# A nanobody against a DUF2849 domain-containing protein

The target is a DUF2849 domain-containing protein from a Deltaproteobacteria bacterium.

Target sequence: MPPATHWVVTASFTDDGSNAYRRADGTWSRALAEAGLLTEEATGKVHAAQAVADEQRLISDPYVIEVHASDSKVEALSARERIRATGPTVPIRRPDSGLRR

Starting nanobody, numbered sequentially along the chain: QVQLQESGGGLVQAGGSLRLSCAASGSTSGIKDMGWYRQAPGKQRELLASINRSGYANYADSVKDRFTISRDNAKNTVYLQINSLKPEDTAVYYCNSLDLLPDYSTEEYWGQGTQVTVSS

Predicted structure:
Amino acid sequence: MPPATHWVVTASFTDDGSNAYRRADGTWSRALAEAGLLTEEATGKVHAAQAVADEQRLISDPYVIEVHASDSKVEALSARERIRATGPTVPIRRPDSGLRR
Amino acid sequence: QVQLQESGGGLVQAGGSLRLSCAASGSTSGIKDMGWYRQAPGKQRELLASINRSGYANYADSVKDRFTISRDNAKNTVYLQINSLKPEDTAVYYCNSLDLLPDYSTEEYWGQGTQVTVSS
């Protein structure tokens, strides 16, 4: 079967610029695997607008991305979004030292 | 609406280094990320690195040990430091920007590319 198209809301955490993904319960994770999967892009746009209105202290620059989901993983369609999901690497920056919510 | 201009490419011996620059002009306030891609002859264009407004960077596994992306927000310029160059790094290097749109989708802009040639 072809992979099913889903949508995810992503952003940057305000404190350190690291990449954030919106969970189904409205909290934010650093892990794409924990993202709430949406079946409609429009729902993601509503959530992004709400985040701009209500969550500016926590995240910035929310937007909607397309992903494909299977039993074993969630993968962003674009190469840029795939490498954002892996986080930063040494030697130029310290590894991500902790979870952000 | 956004124009990107790469510079800094050229011919370099294996083991050497180059610093690529990409200056953005035009309607730059919406730029969220800037990044670098490359395309070698006969190969698909591949993403190397991207960096957001806060300076948080992400790298492809293939280059994470040798390449460093950085950004000067005052100049709307992104840099790629490429070290320990190998002949297989020979490619056209492209700057790219990701712009946020008012509807929370995105749009991409591309530069014309700068050639990097690594001789053995």

All structures and binding effects described here are computed predictions, and none is an experimental measurement.

## CDR loops around the target's R80 and R84

Trial 1 swaps K to H at position 32, in CDR1, and N to Y at position 58, in CDR2. Predicted binding is greatly reduced. In the starting design, K32 hydrogen-bonds to the target's S12 and lies against D61 and Y63, while N58 hydrogen-bonds to the target's N19 and the backbone of I83 and G87. The variant cannot be placed reliably on the target, so its contacts are unknown and neither swap can be singled out.

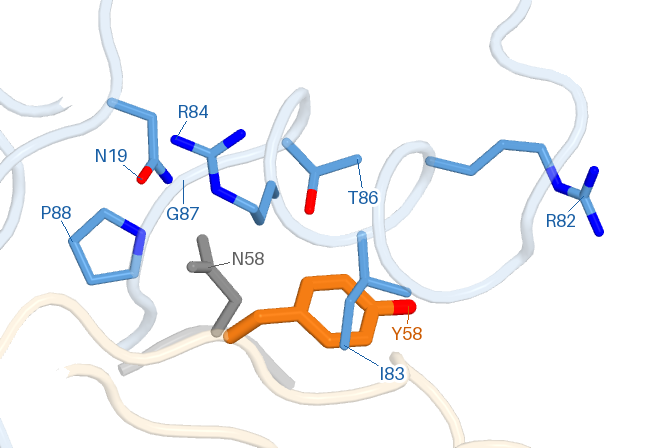
N to Y at position 58, laid onto the earlier pose near the target's N19, I83 and R84, with the old side chain gray, the new one orange and target residues blue. In every panel, a dashed line is a polar contact in that particular model; the description keeps to bonds found in a majority of the models.

Trial 2 swaps L to F at position 98, in CDR3, and is predicted to improve binding. Leucine touches only the target's R80, whereas phenylalanine also reaches Y63. A flat ring suits both an arginine and a tyrosine, which may explain the gain. Elsewhere, the binder's A57 gains a backbone hydrogen bond to the target's T89, and N58 lets go of I83 and G87. This variant becomes the baseline, the design against which new swaps are compared.

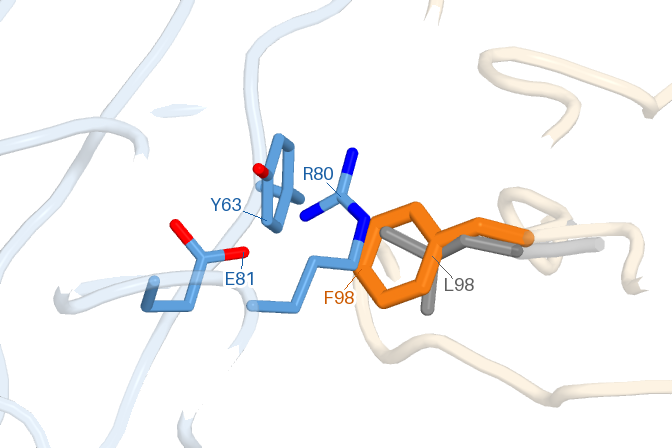
L to F at position 98, with the target's Y63, R80 and E81.

## CDR2 and CDR3 along the target's strands

Trial 3 swaps Y to N at position 56, in CDR2, and is expected to give a weaker binder. The tyrosine spreads across the target's G17, S18 and V90, but asparagine touches only G17, and the neighboring A57 loses its bond to T89. Glycine leaves a surface open for a ring to lie on, and a small amide probably covers too little of it. The baseline keeps Y56.

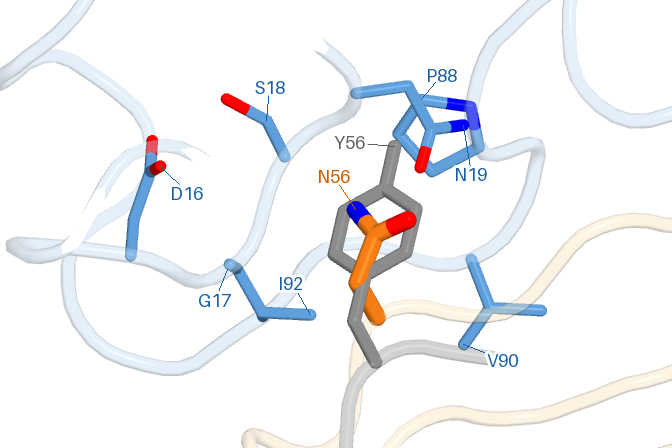
Y to N at position 56, with the target's G17, S18 and V90.

Trial 4 makes two swaps in CDR3, F to Y at position 98 and Y to R at position 104. The pair is predicted to destabilize the complex severely. Y98 keeps the phenylalanine's contacts with the target's Y63 and R80. The visible change is at 104, where tyrosine rests on the target's helical A48, A49 and V52 and forms a backbone-to-backbone hydrogen bond with V64. Arginine retains only V52 and bonds to the backbone of P62 instead. Losing that nonpolar cover is a plausible cause, although the trial does not separate the swaps.

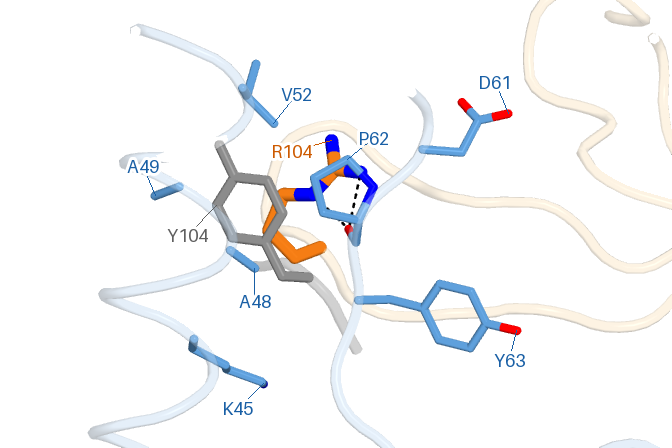
Y to R at position 104, with the target's A48, A49, V52 and P62.

Trial 5 swaps F to W at position 98, and predicted binding is reduced. Tryptophan stays against the target's R80 but loses Y63, and new contacts elsewhere, including a hydrogen bond from the binder's K32 to S12, do not compensate. The larger ring may fit less well between these target side chains. F98 remains in the baseline.

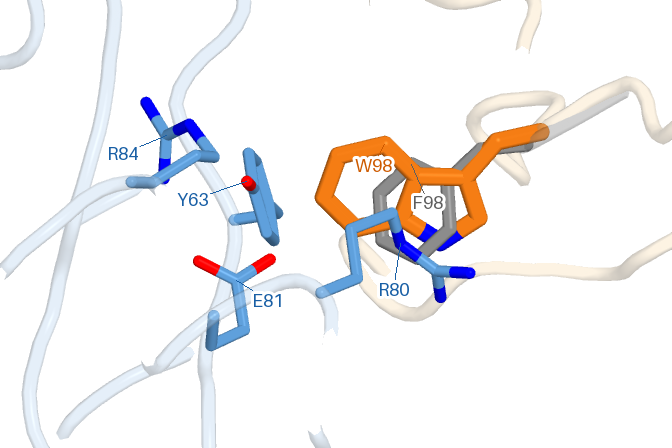
F to W at position 98, with the target's Y63, R80 and R84.

## CDR2 beside the target's N19 and T89

Trial 6 swaps N to H at position 58 and is predicted to impair binding greatly. Histidine keeps the asparagine's contact with the target's R84 and adds a hydrogen bond to N19. However, the binder's R53 loses its salt bridge to D61, and A57 its bond to T89. The bulkier ring may unsettle the rest of CDR2, so a contact gained locally can mislead.

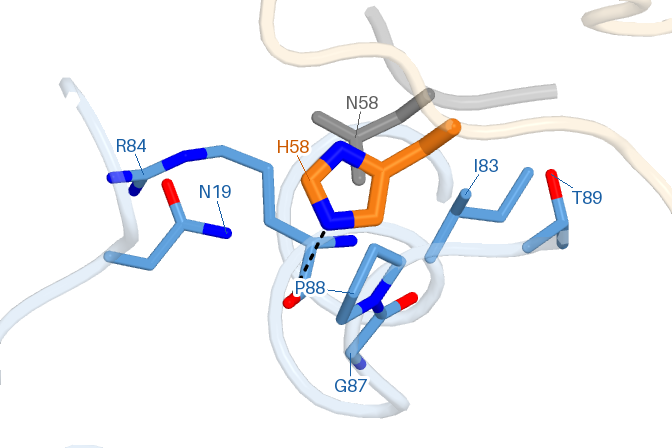
N to H at position 58, with the target's N19, I83 and R84.

Trial 7 swaps N to Y at position 52, also in CDR2, and the variant is expected to be a weaker binder. Asparagine hydrogen-bonds to the backbone of the target's G17, while tyrosine bonds to N19. The binder's Y56 slips off S18, and K32 replaces R53 as the salt-bridge partner of the target's D61. A short polar side chain seems better matched to the exposed backbone here.

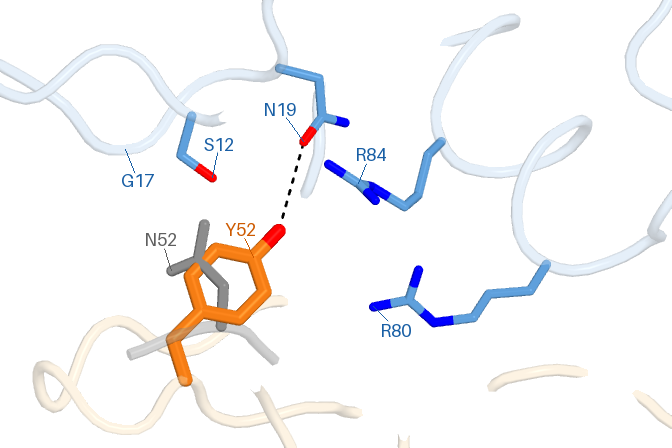
N to Y at position 52, with the target's S12, G17 and N19.

Trial 8 swaps A to L at position 57. Predicted binding is sharply reduced. Alanine hydrogen-bonds to the target's T89 through its backbone, which leucine could also do in principle, yet no dependable bound arrangement emerges for the variant. Crowding is possible, but the contacts cannot establish the cause. The baseline retains A57.

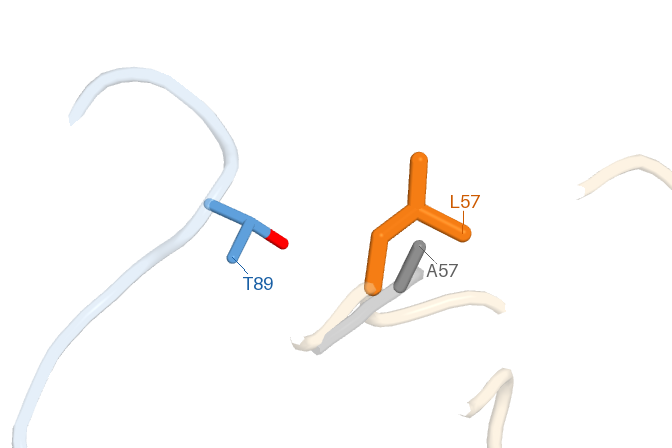
A to L at position 57, laid onto the earlier pose beside the target's T89.

## The target's D61 and its surroundings

Trial 9 swaps R to K at position 53 and Y to S at position 56, which together are expected to give a much weaker binder. In the baseline, R53 forms a salt bridge with the target's D61, and Y56 covers G17, S18 and V90. The variant's position on the target is too uncertain to read. Lysine preserves the charge but lacks arginine's broad hydrogen-bonding group, and serine lacks the ring, so either swap could contribute.

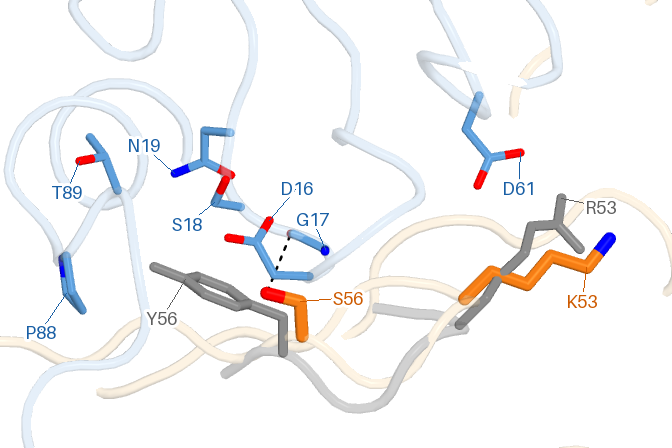
R to K at position 53 and Y to S at position 56, with the target's G17, S18 and D61.

Trial 10 swaps L to D at position 100, in CDR3, and is predicted to destabilize the complex greatly. Leucine sits against the target's D61 and Y63. Aspartate gives up that contact and brings a negative charge close to D61, so repulsion and lost packing probably act together. The binder's K32 gains a hydrogen bond to the D61 backbone, but the baseline keeps L100.

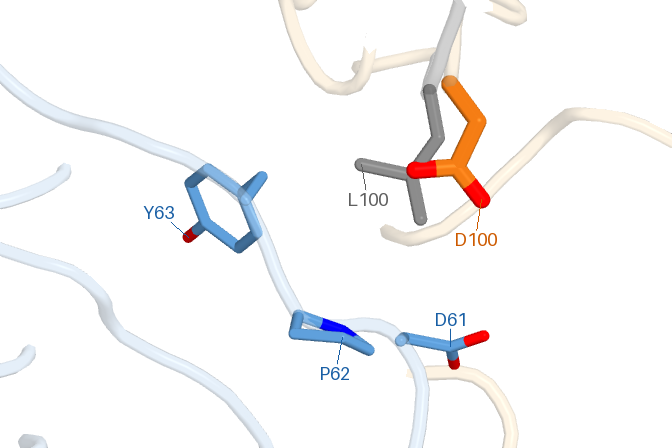
L to D at position 100, with the target's D61, P62 and Y63.

## Contacts with the target's helices

Trial 11 swaps N to D at position 58 and S to T at position 105, in CDR3. Predicted binding is improved. D58 stays against the target's R84 and adds a hydrogen bond to N19. Histidine made that bond too, so the more likely advantage is a negative charge near R84 with no added bulk. T105, like the serine, only grazes the target's K45, and now brushes E41 as well, while the binder's Y104 trades V52 for K45. The credit cannot be divided, and both swaps enter the baseline.

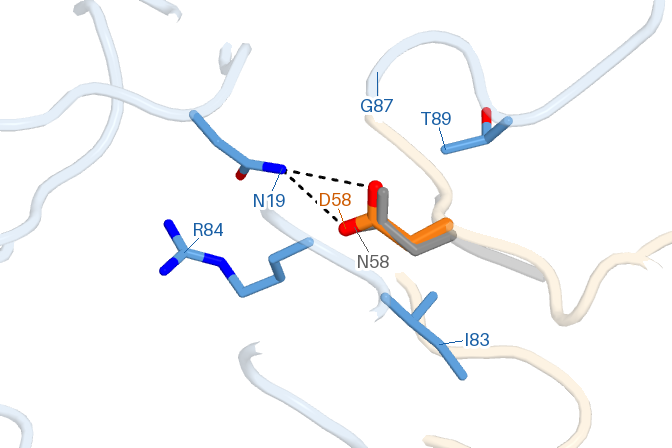
N to D at position 58, with the target's N19, I83 and R84.

Trial 12 swaps D to E at position 33, in CDR1, and N to V at position 52. The combination is predicted to impair binding severely. E33 preserves the salt bridge to the target's R80, but valine cannot replace the asparagine's bond to G17 and makes no lasting contact. The nanobody shifts, its L47 leaving R80, Y56 leaving S18 and D58 losing N19. Either the missing polar group or the longer acid could drive the movement.

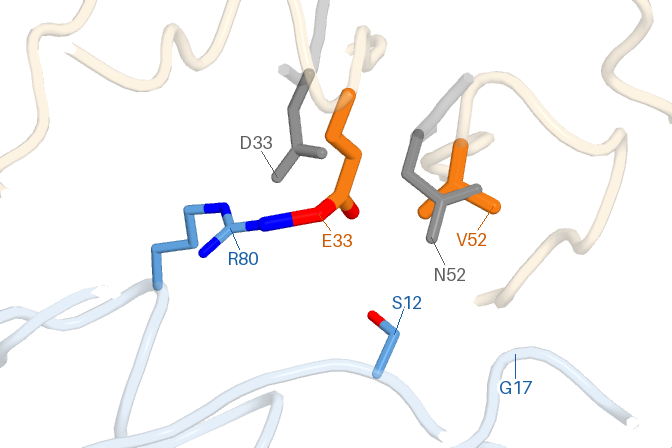
D to E at position 33 and N to V at position 52, with the target's S12, G17 and R80.

Trial 13 swaps Y to K at position 104 and is expected to give a weaker binder. Tyrosine lies along the target's K45, A48 and A49 and holds the backbone bond to V64, whereas lysine keeps only A48. This single swap supports the inference from trial 4 that the alanine-rich patch prefers a broad ring to a flexible, positive chain.

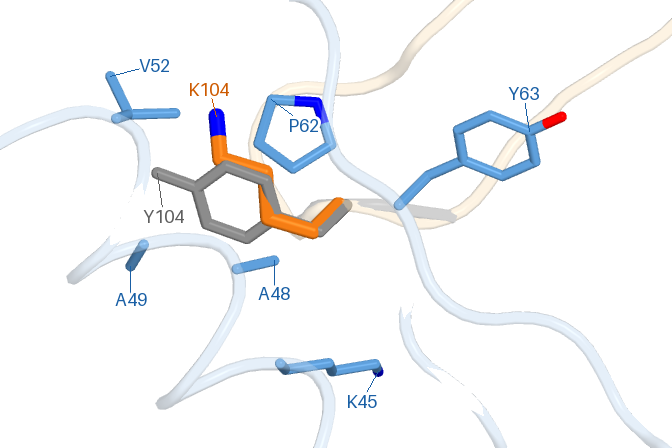
Y to K at position 104, with the target's K45, A48 and A49.

Trial 14 swaps F to E at position 98 and is predicted to stabilize the complex. Glutamate gives up the ring's contact with the target's Y63, but stays against R80 and forms a salt bridge with it. The binder's K32 now hydrogen-bonds to Y63, and L47 and S50 gain contact with A79 and R80, respectively. Pairing with the arginine apparently outweighs both the lost ring and the nearby negative charge of the target's E81. E98 joins the baseline.

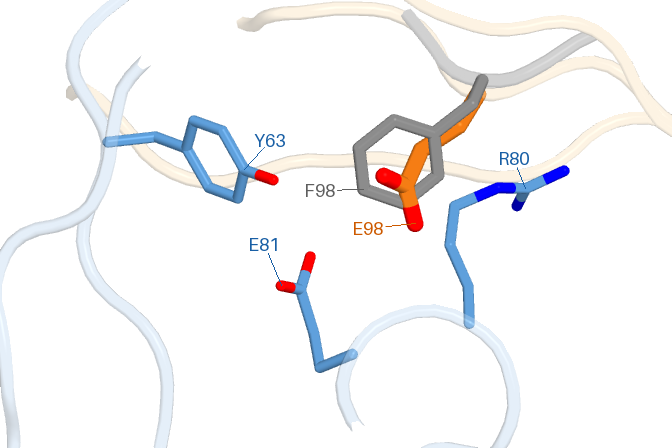
F to E at position 98, with the target's Y63, R80 and E81.

## The salt bridges to the target's K45 and R80

Trial 15 swaps Y to S at position 56 and D to E at position 103, in CDR3, and predicted binding is reduced. Serine touches the target's G17 and bonds to its backbone, but loses the tyrosine's reach to S18 and P88. D103 forms a salt bridge with the target's K45, which the longer glutamate scarcely meets. The binder's D33 and E108 also lose their bridges to R80. Both sites give something up, and their shares of the loss are unknown.

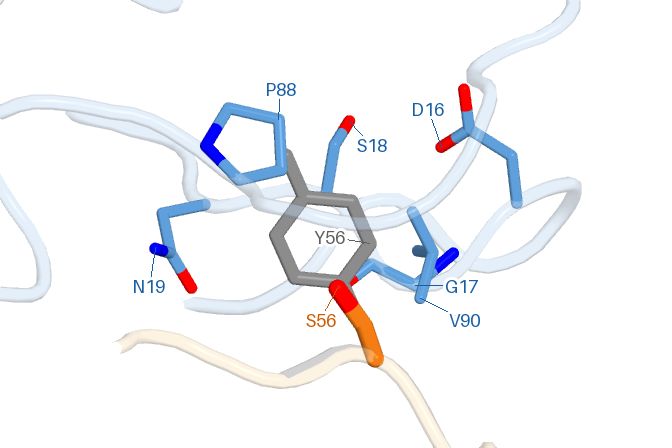
Y to S at position 56, with the target's G17, S18 and P88.

Trial 16 swaps G to L at position 35, in CDR1, and is predicted to impair binding. Glycine makes almost no contact with the target's R80, while leucine presses against it. The binder's S50 and N96 lose their hydrogen bonds to R80, E108 loses its salt bridge, and K32 ends up near the arginine's like charge. The space left by glycine probably lets R80 reach its polar partners. G35 stays.

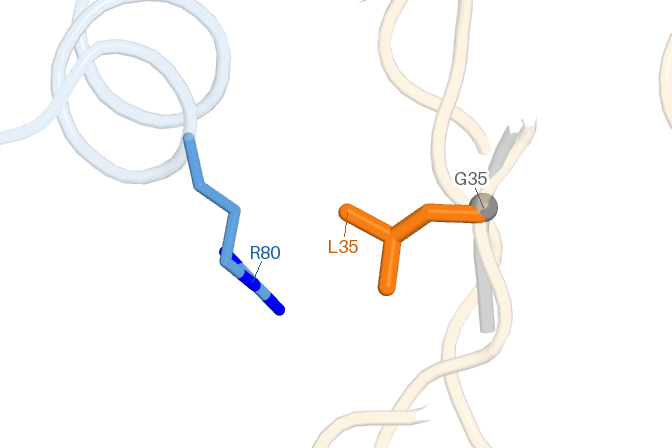
G to L at position 35, with the target's R80.

## The interface as a whole

The best design is the baseline from trial 14, which carries N to D at position 58, L to E at position 98 and S to T at position 105. It is expected to be a much stronger binder than the starting nanobody, and its interface is modelled with confidence.

Final sequence: QVQLQESGGGLVQAGGSLRLSCAASGSTSGIKDMGWYRQAPGKQRELLASINRSGYADYADSVKDRFTISRDNAKNTVYLQINSLKPEDTAVYYCNSEDLLPDYTTEEYWGQGTQVTVSS

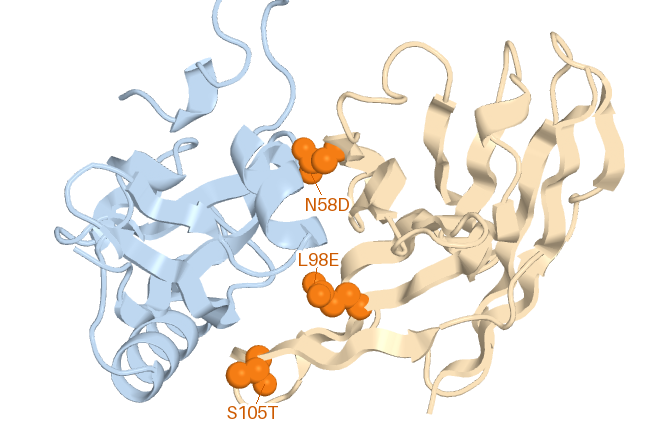
The final complex, with the target pale blue, the binder pale orange and the side chains that differ from the start shown as orange spheres.

The predictions favor a binder that surrounds the target's R80 with acidic and polar groups. D33, E98 and E108 supply salt bridges, S50 and N96 supply hydrogen bonds, and G35 leaves room, while the framework's L47 rests on the same helix. Short acids also appear suited to position 58, beside the target's N19 and R84, and position 103, opposite K45. Near the target's D61 and Y63, the favored set is R53 for charge pairing, K32 for hydrogen bonding and a nonpolar L100.

The predictions also favor tyrosine at 56, over the target's G17 and S18, and at 104, over A48 and A49, with a compact polar residue at 52. They argue against added bulk at 35, 52, 57 and 58, tryptophan at 98, an acid at 100, small side chains at 56 and positive ones at 104.